A tryptophan, the only one in the site, sits on a helical face of the target, the phage gp6-like head-tail connector protein of Bacillus infantis. The binder was a nanobody. All structures and binding outcomes here were computed, and none was measured.

Target sequence: MILSLEETKSWLRIDGDEENEILILLSGAAEDYLKNATGREYKEPSSQAKLFCLILVADWYENRELMGSKPSEKVRFSVQSMLLQLQHTPTIKEEF

Starting nanobody: EVQLVESGGGLVQAGGSLRLSCVASGITVRTSLLAWYRQPPGNERDWVATIGTRGTAYADSVKGRFTVSRDNAKNTLYLQMNSLEPEDTATYYCWDLYTDIWGQGTLVTVSS

Backbone model:
């Protein structure tokens, strides 16, 4: 597990429990996205892996009410750049 | 290519039930985060329900009446709608989070 519910709520500044179900779903989706995109498991996730997932969750959470909305151009570029860095990080990527 | 195709909409009397289907191709329903949205006539598109690998979530207006589920063998997402009310009248869309692909929609009309 990359993100705990507590970490996710802290990042989003959410105090109540009313949205726990959707936050768990979004955090799980971000973790699965990262795992599928990199082919890596994150038993001890790095700060960069956590930050990647937090950025996705925040974008999805803030835009979930907008129909057909995509991540902002700035968020999309940041996510792609971070994914490339995560794919090349020695602690995550096997070297040959 | 990714496609989502909704079906099962139609006319139903208040208090009735209806089951919508969303057949997916190009994605795997078992591992996706999928949602149902609806757009009432003349109104904005509203979130209804979401299903992912970690569970489900529902809008307050449909909790206890609607159930989202999936059949992994058929690669299909479902929305079981019970105790329908005229306010549930809308075009219902399925949506995939990862690809941001929408279906074409299926119209549900609930008569009083």
């Amino acid at each position: 597990m990359i993100l705990s519910l507590e970490e996710t709520k802290s990042w989003l500044r959410i105090d109540g429990d009313e949205e726990n179900e959707i936050l768990i779903l979004l955090s799980g989706a971000a973790e699965d996205y990262l795992k599928n995109a990199t082919g890596r498991e994150y038993k001890e996730p790095s700060s960069q892996a956590k930050l990647f997932c937090l950025i996705l969750v925040a974008d999805w959470y803030e835009n979930r009410e907008l129909m057909g909305s995509k991540p902002s151009e700035k968020v999309r570029f940041s996510v792609q750049s971070m994914l490339l860095q995560l794919q090349h990080t020695p602690t995550i990527k096997e070297e040959f | 290519e990714v496609q989502l195709v909704e079906s099962g909409g139609g006319l139903v009397q208040a208090g009735g039930s209806l089951r919508l289907s969303c057949v997916a191709s190009g994605i795997t329903v078992r591992t996706s985060l999928l949602a149902w949205y609806r757009q009432p006539p003349g109104n904005e598109r509203d979130w209804v329900a979401t299903i992912g690998t970690r569970g489900t979530a529902y809008a307050d207006s449909v909790k206890g009446r609607f159930t989202v589920s999936r059949d992994n063998a058929k690669n299909t997402l479902y929305l079981q709608m019970n105790s329908l009310e005229p306010e549930d009248t809308a075009t219902y869309y399925c949506w995939d989070l990862y690809t941001d692909i929408w279906g074409q929609g299926t119209l549900v009309t609930v008569s009083s």

Numbering runs sequentially along each chain, without an antibody scheme. Every substitution was made in the nanobody's working design, meaning the best so far.

## Round 1

p.Leu97Trp replaced a CDR3 leucine resting on target Trp60, and p.Asp100Trp an aspartate grazing the target's Gly68–Lys70 loop. The pair was predicted to weaken binding and was dropped. No reliable pose emerged, perhaps because the indole rings needed too much room.

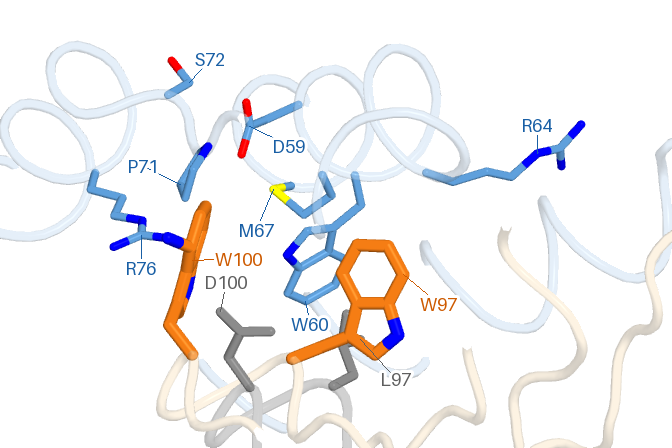
p.Leu97Trp and p.Asp100Trp near target Trp60 and Met67, with old side chains gray, new ones orange and target residues blue. Only one of the repeated predictions is pictured each time, with dashes for its possible hydrogen bonds; the text counts only contacts that most of the models share.

## Round 2

p.Leu97Phe revisited the Trp60 contact, while p.Tyr98Phe altered a tyrosine that lay against target Ala29, Tyr33 and Trp60 and hydrogen-bonded to Ala29's backbone. This was a predicted loss. The complex could not be modelled confidently, and the missing hydroxyl was only one possible cause.

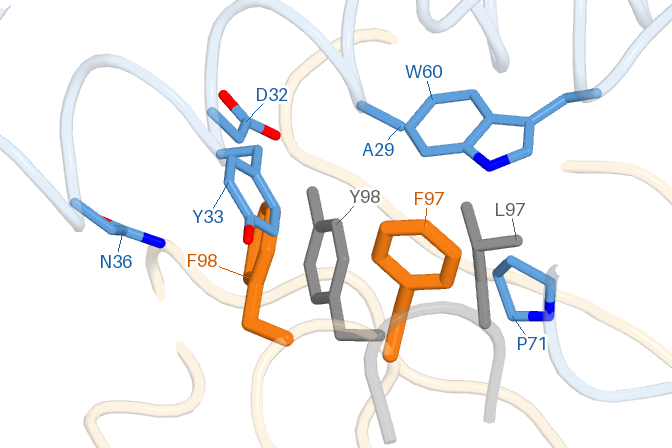
p.Leu97Phe and p.Tyr98Phe beside target Ala29, Tyr33 and Trp60.

## Round 3

p.Leu33Thr, p.Thr50Ala and p.Leu97Gln changed residues touching, respectively, target Leu25 and Ala29, Ile22 and Leu25, and Trp60. Together they were predicted to strengthen binding greatly, and all were carried forward.

The pose shifted. Binder Thr33 hydrogen-bonded to target Asp32 and touched Ala29 and Met67, binder Ala50 met Leu25 and Met67, and binder Gln97 lay across Ala29, Tyr33 and Trp60. Binder Arg54 gained a hydrogen bond to the target's Leu3 backbone, and binder Tyr98 left Ala29. Smaller side chains at 33 and 50 may have let the helix settle closer, though no substitution was isolated.

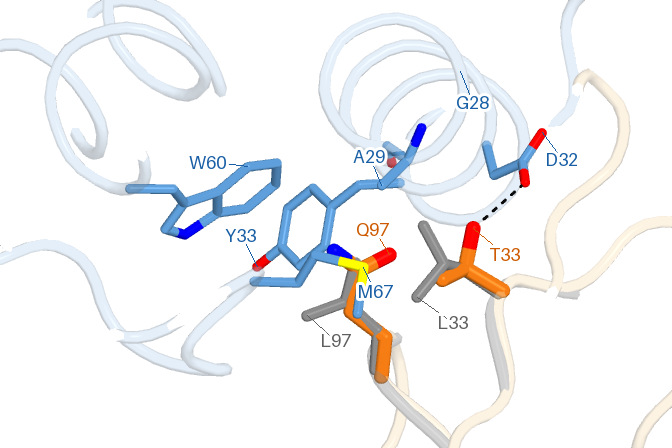
p.Leu33Thr and p.Leu97Gln near target Ala29, Asp32 and Trp60, with the old binder overlaid on the new pose.

## Round 4

p.Arg54Met removed an arginine salt-bridged to target Glu31 and bonded to Leu3's backbone. Alongside it, p.Trp95Tyr and p.Asp100Glu changed residues on the target's Met67–Ser69 loop. The set was expected to hurt badly. Binder Met54 offered only nonpolar packing, Tyr95 lost steady contact, and Glu100 paired with target Arg76. Losing the arginine's charge plausibly contributed.

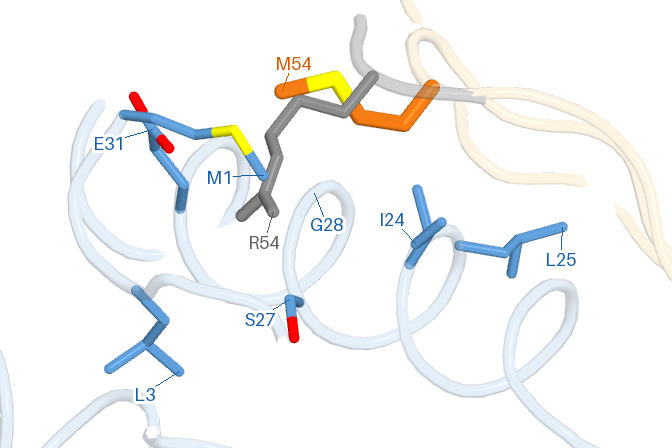
p.Arg54Met among target Met1, Leu3, Ile24 and Glu31.

## Round 5

p.Ala57Trp enlarged an alanine against target Ile22 and Leu25, and p.Tyr98Leu removed the ring lying on target Tyr33, Asn36 and Ala37. The variant was predicted to bind far worse. It had no dependable pose, and crowding at 57 or thinner packing at 98 could have been responsible.

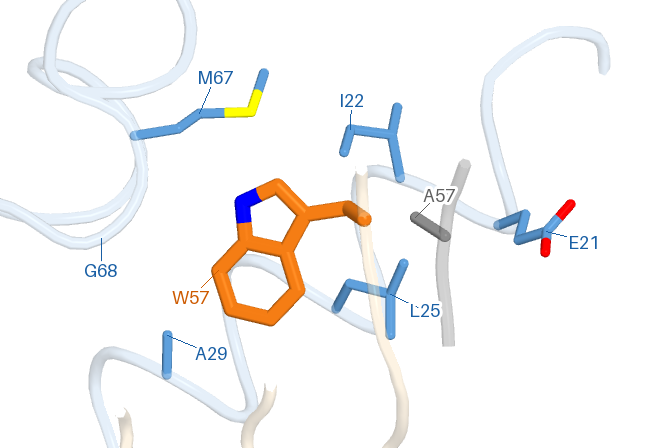
p.Ala57Trp near target Glu21, Ile22 and Leu25.

## Round 6

p.Thr31Lys changed a CDR1 residue whose backbone bonded to target Asn36, while p.Tyr98Ala truncated the tyrosine on that same patch. A large predicted loss followed. Neither new residue held steady contact, and hydrogen bonds to target Asp32 disappeared. Alanine was presumably too short to reach the helix.

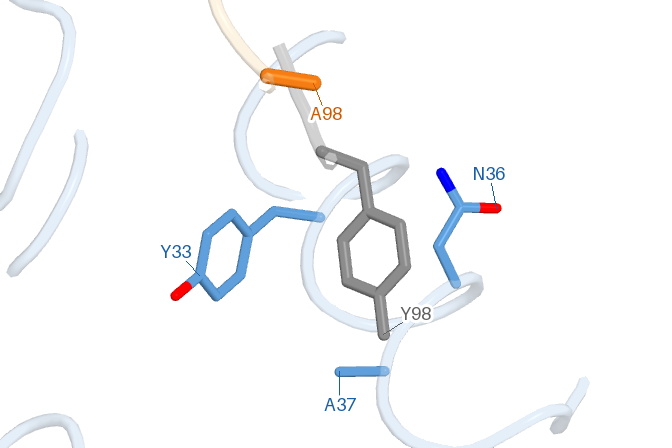
p.Tyr98Ala facing target Tyr33, Asn36 and Ala37.

## Round 7

p.Ala57Asn put an amide where alanine touched target Ile22 and Leu25, and p.Asp100Arg replaced the aspartate hydrogen-bonded to target Ser69. The combination was computed to be unfavorable. Binder Asn57 kept both contacts, while Arg100 lay against target Lys70. A polar group on a greasy patch and neighboring positive charges were both plausible costs.

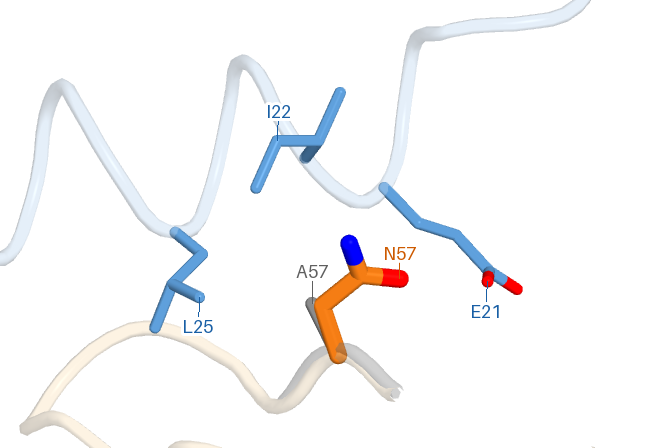
p.Ala57Asn beside target Ile22 and Leu25.

## Round 8

p.Thr33Asn altered the partner of target Asp32, p.Gln97Leu the residue spanning target Ala29, Tyr33 and Trp60, and p.Tyr98Phe its neighbor on Tyr33. These were predicted to weaken binding sharply. Without a trustworthy pose, the contacts offered no explanation.

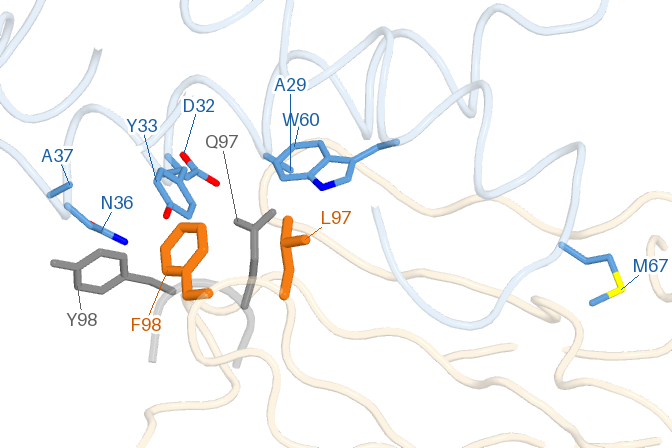
p.Gln97Leu and p.Tyr98Phe near target Tyr33, Asn36 and Trp60.

## Round 9

p.Ile51Val and p.Gly55Arg changed CDR2 residues that only brushed target Leu25, and p.Ala57Gly removed the methyl on Ile22 and Leu25. The trio was expected to hurt considerably. No placement was convincing. Moving glycines around may have disturbed the loop's shape.

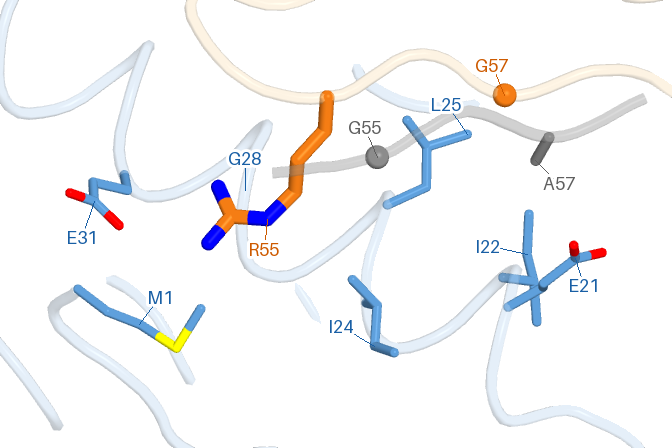
p.Gly55Arg and p.Ala57Gly near target Ile22, Ile24 and Leu25.

## Round 10

p.Thr33Val removed the hydroxyl available to target Asp32, p.Gly55Ser added a side chain near target Leu25, and p.Tyr98Phe trimmed the tyrosine on target Tyr33. The predicted loss was large, with the pose unresolved. Valine matches threonine's shape but cannot make its side-chain hydrogen bond, which may have mattered.

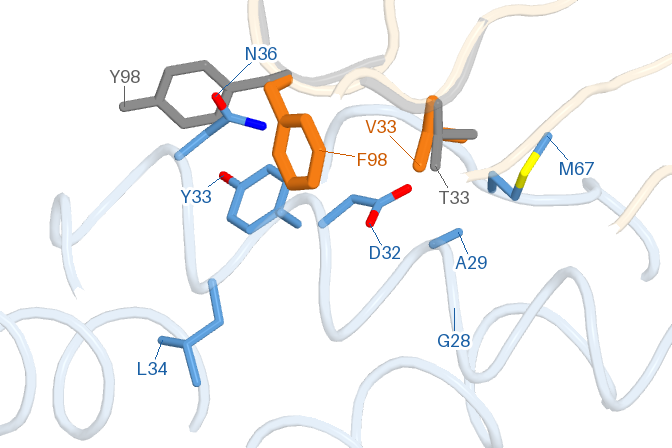
p.Thr33Val and p.Tyr98Phe near target Asp32, Tyr33 and Asn36, with the variant overlaid on the earlier pose.

## Round 11

p.Gly52Asn extended a glycine skimming target Leu25 and Asp32. With it, p.Gln97Phe replaced the glutamine on target Ala29, Tyr33 and Trp60, and p.Asp100Ser shortened target Ser69's partner. This variant was predicted to bind worse. In a shifted pose, binder Asn52 bonded to Leu25's backbone, Phe97 met target Leu26 and Trp60, and Ser100 disengaged. Binder Thr33 lost its Asp32 bond, so the rearrangement perhaps cost more than it added.

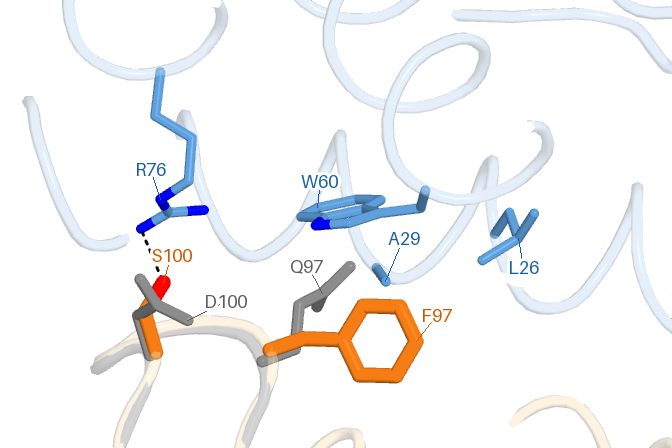
p.Gln97Phe and p.Asp100Ser with target Leu26, Trp60 and Arg76, the old binder overlaid on the new pose.

## Round 12

p.Ile51Tyr and p.Gly52Gln enlarged residues at the edge of target Leu25, while p.Asp100Gln neutralized target Ser69's partner. They were computed to be unfavorable. Binder Gln52 bonded to Leu25's backbone, Tyr51 made no lasting contact, and Gln100 merely touched Ser69. Binder Ala50 and Ala57 left Leu25, suggesting that the added bulk displaced CDR2.

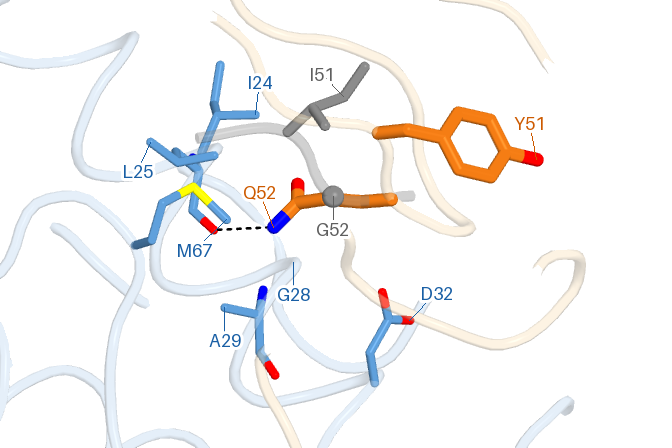
p.Ile51Tyr and p.Gly52Gln near target Leu25, Gly28 and Asp32.

## Round 13

p.Thr53Ala changed a residue hydrogen-bonded to target Asp32, p.Arg54Val the partner of target Glu31, and p.Ala57Pro the contact with target Ile22 and Leu25. Binding was predicted to weaken greatly. No credible pose remained, possibly because CDR2 lost polar anchors while proline constrained its backbone.

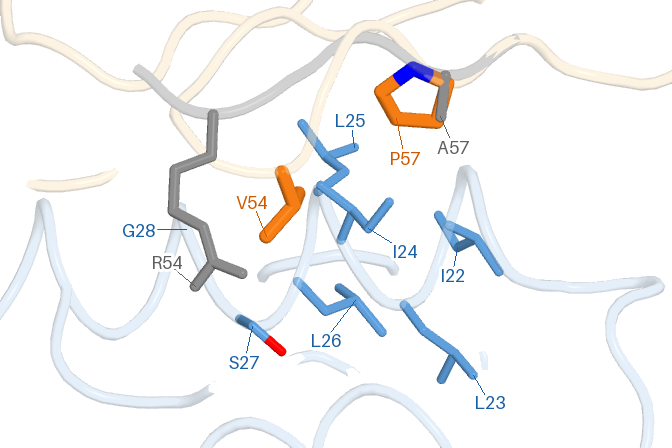
p.Arg54Val and p.Ala57Pro along target Ile22 to Gly28, with the variant overlaid on the earlier pose.

## Round 14

p.Ile51Val shortened a residue marginal to target Leu25, and p.Tyr98Asn replaced the ring on target Tyr33, Asn36 and Ala37. The result was a steep predicted loss. Binder Val51 stayed marginal, while Asn98 hydrogen-bonded to Asn36 but reached neither Tyr33 nor Ala37. The bond apparently could not replace broad packing.

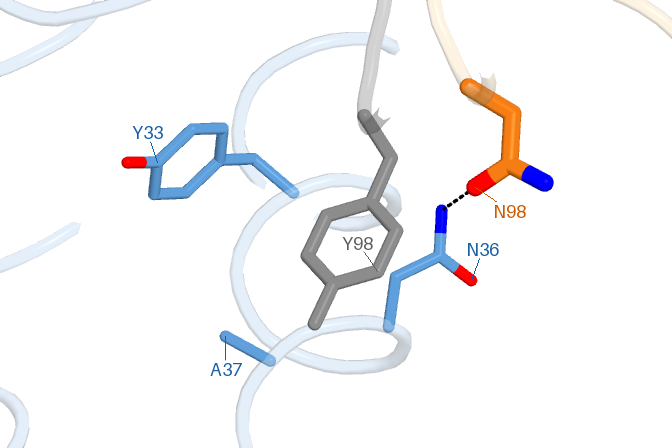
p.Tyr98Asn beside target Tyr33, Asn36 and Ala37.

## Round 15

p.Thr33Phe put a ring where threonine bonded to target Asp32, and p.Tyr98Trp enlarged the ring on target Tyr33, Asn36 and Ala37. The pair was expected to hurt severely. Binder Phe33 touched target Leu25, Ala29 and Met67 without the Asp32 bond, and Trp98 kept Tyr33 and Asn36. Binder Ala50 lost its contacts, as though phenylalanine had wedged the surfaces apart.

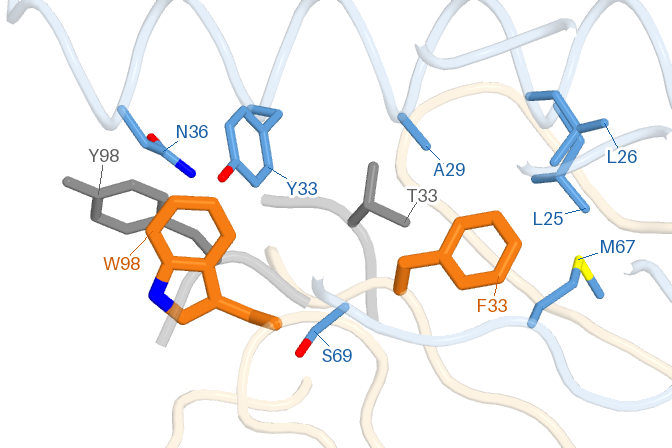
p.Thr33Phe and p.Tyr98Trp near target Leu25, Ala29, Tyr33 and Asn36.

## Round 16

p.Ala57Lys brought charge to the contact with target Ile22 and Leu25, and p.Tyr98Leu again removed the ring on target Tyr33. The design was predicted to bind much worse. Its pose was uncertain, and both changes probably suited their patches poorly.

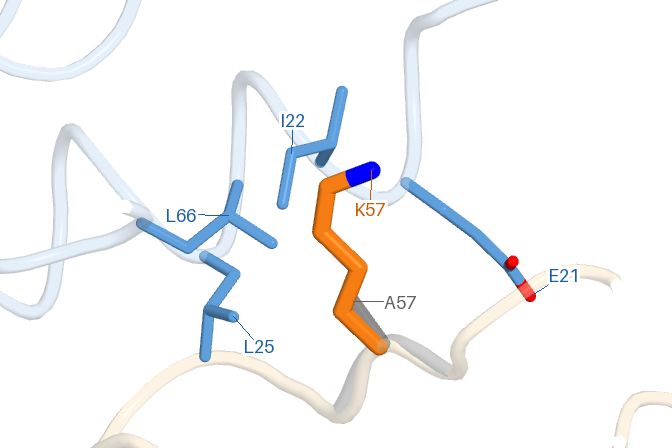
p.Ala57Lys near target Glu21, Ile22 and Leu25, with the variant overlaid on the earlier pose.

## Round 17

p.Thr31Val and p.Tyr98Arg both changed residues contacting target Asn36. They were computed to be strongly unfavorable. Binder Val31 lost steady contact and Arg98 touched only Asn36, suggesting that a flexible, charged chain covered this patch less well than a ring.

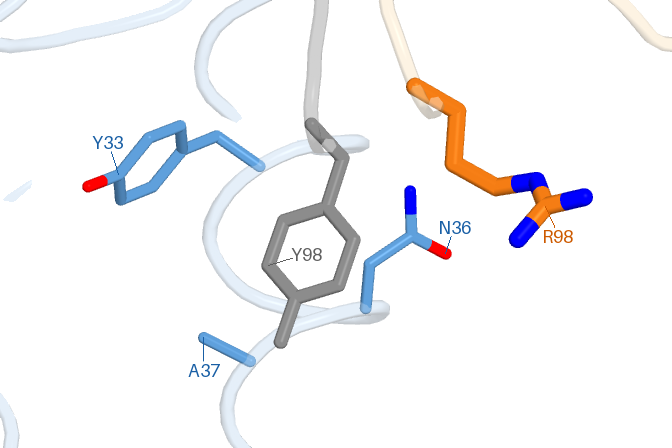
p.Tyr98Arg beside target Tyr33, Asn36 and Ala37.

## Round 18

p.Gly52Asn extended the glycine near target Leu25 and Asp32, and p.Tyr98Trp replaced the tyrosine on target Tyr33, Asn36 and Ala37. This was a predicted gain, and both were kept. Binder Asn52 bonded to Leu25's backbone and lay against Leu25 and Gly28, while Trp98 covered the whole tyrosine patch. The added contact apparently outweighed binder Thr53's lost bonds to Asp32. Each substitution had earlier appeared in a losing combination, so context mattered and neither earned sole credit.

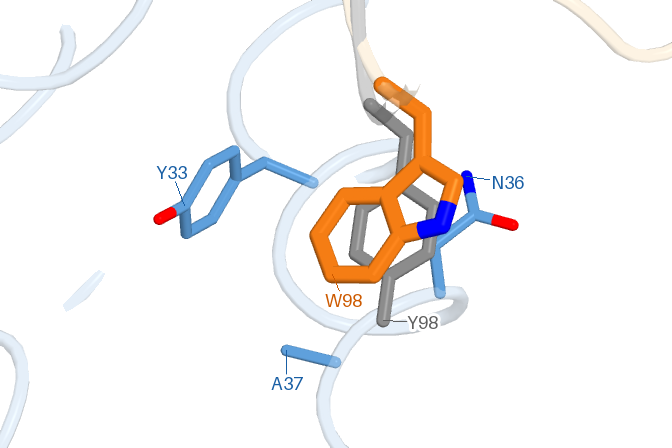
p.Tyr98Trp against target Tyr33, Asn36 and Ala37.

## What the predictions favored

The best design carried p.Leu33Thr, p.Thr50Ala, p.Gly52Asn, p.Leu97Gln and p.Tyr98Trp. It was predicted to bind far better than the start, with moderate confidence in its interface.

Final nanobody: EVQLVESGGGLVQAGGSLRLSCVASGITVRTSTLAWYRQPPGNERDWVAAINTRGTAYADSVKGRFTVSRDNAKNTLYLQMNSLEPEDTATYYCWDQWTDIWGQGTLVTVSS

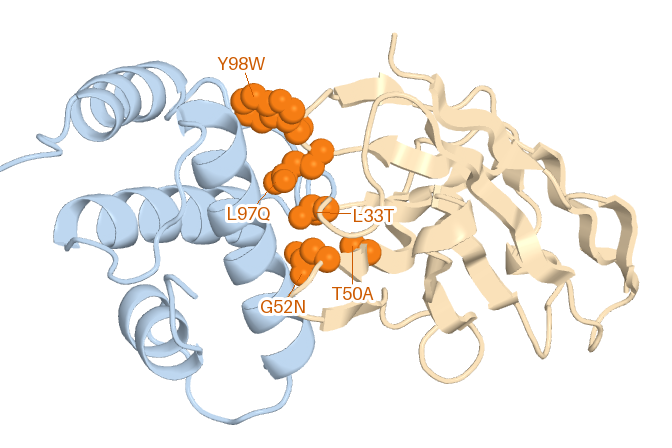
The final complex, target pale blue and binder pale orange, with side chains that differ from the start as orange spheres.

Because substitutions always came in groups, these preferences remain inferences. The predictions favored small binder residues against the helix: alanines at 50 and 57 on target Leu25, the latter also on Ile22, and threonine at 33 bonding to target Asp32. Polar anchors came from binder Asn52 on the target's Leu25 backbone, Arg54 on its Glu31 and Leu3, and Gln97 on its Ala29 and Gly68 backbones. Position 98 suited tyrosine or tryptophan over target Tyr33, Asn36 and Ala37. Binder Tyr37, Trp47, Trp95 and Asp100 held the target's Met67–Lys70 loop, with the aspartate salt-bridged to Lys70.

The predictions argued against bulk at binder positions 33 and 57, hydrophobic replacements at 54 and 97, non-aromatic residues at 98, and giving up the aspartate at 100.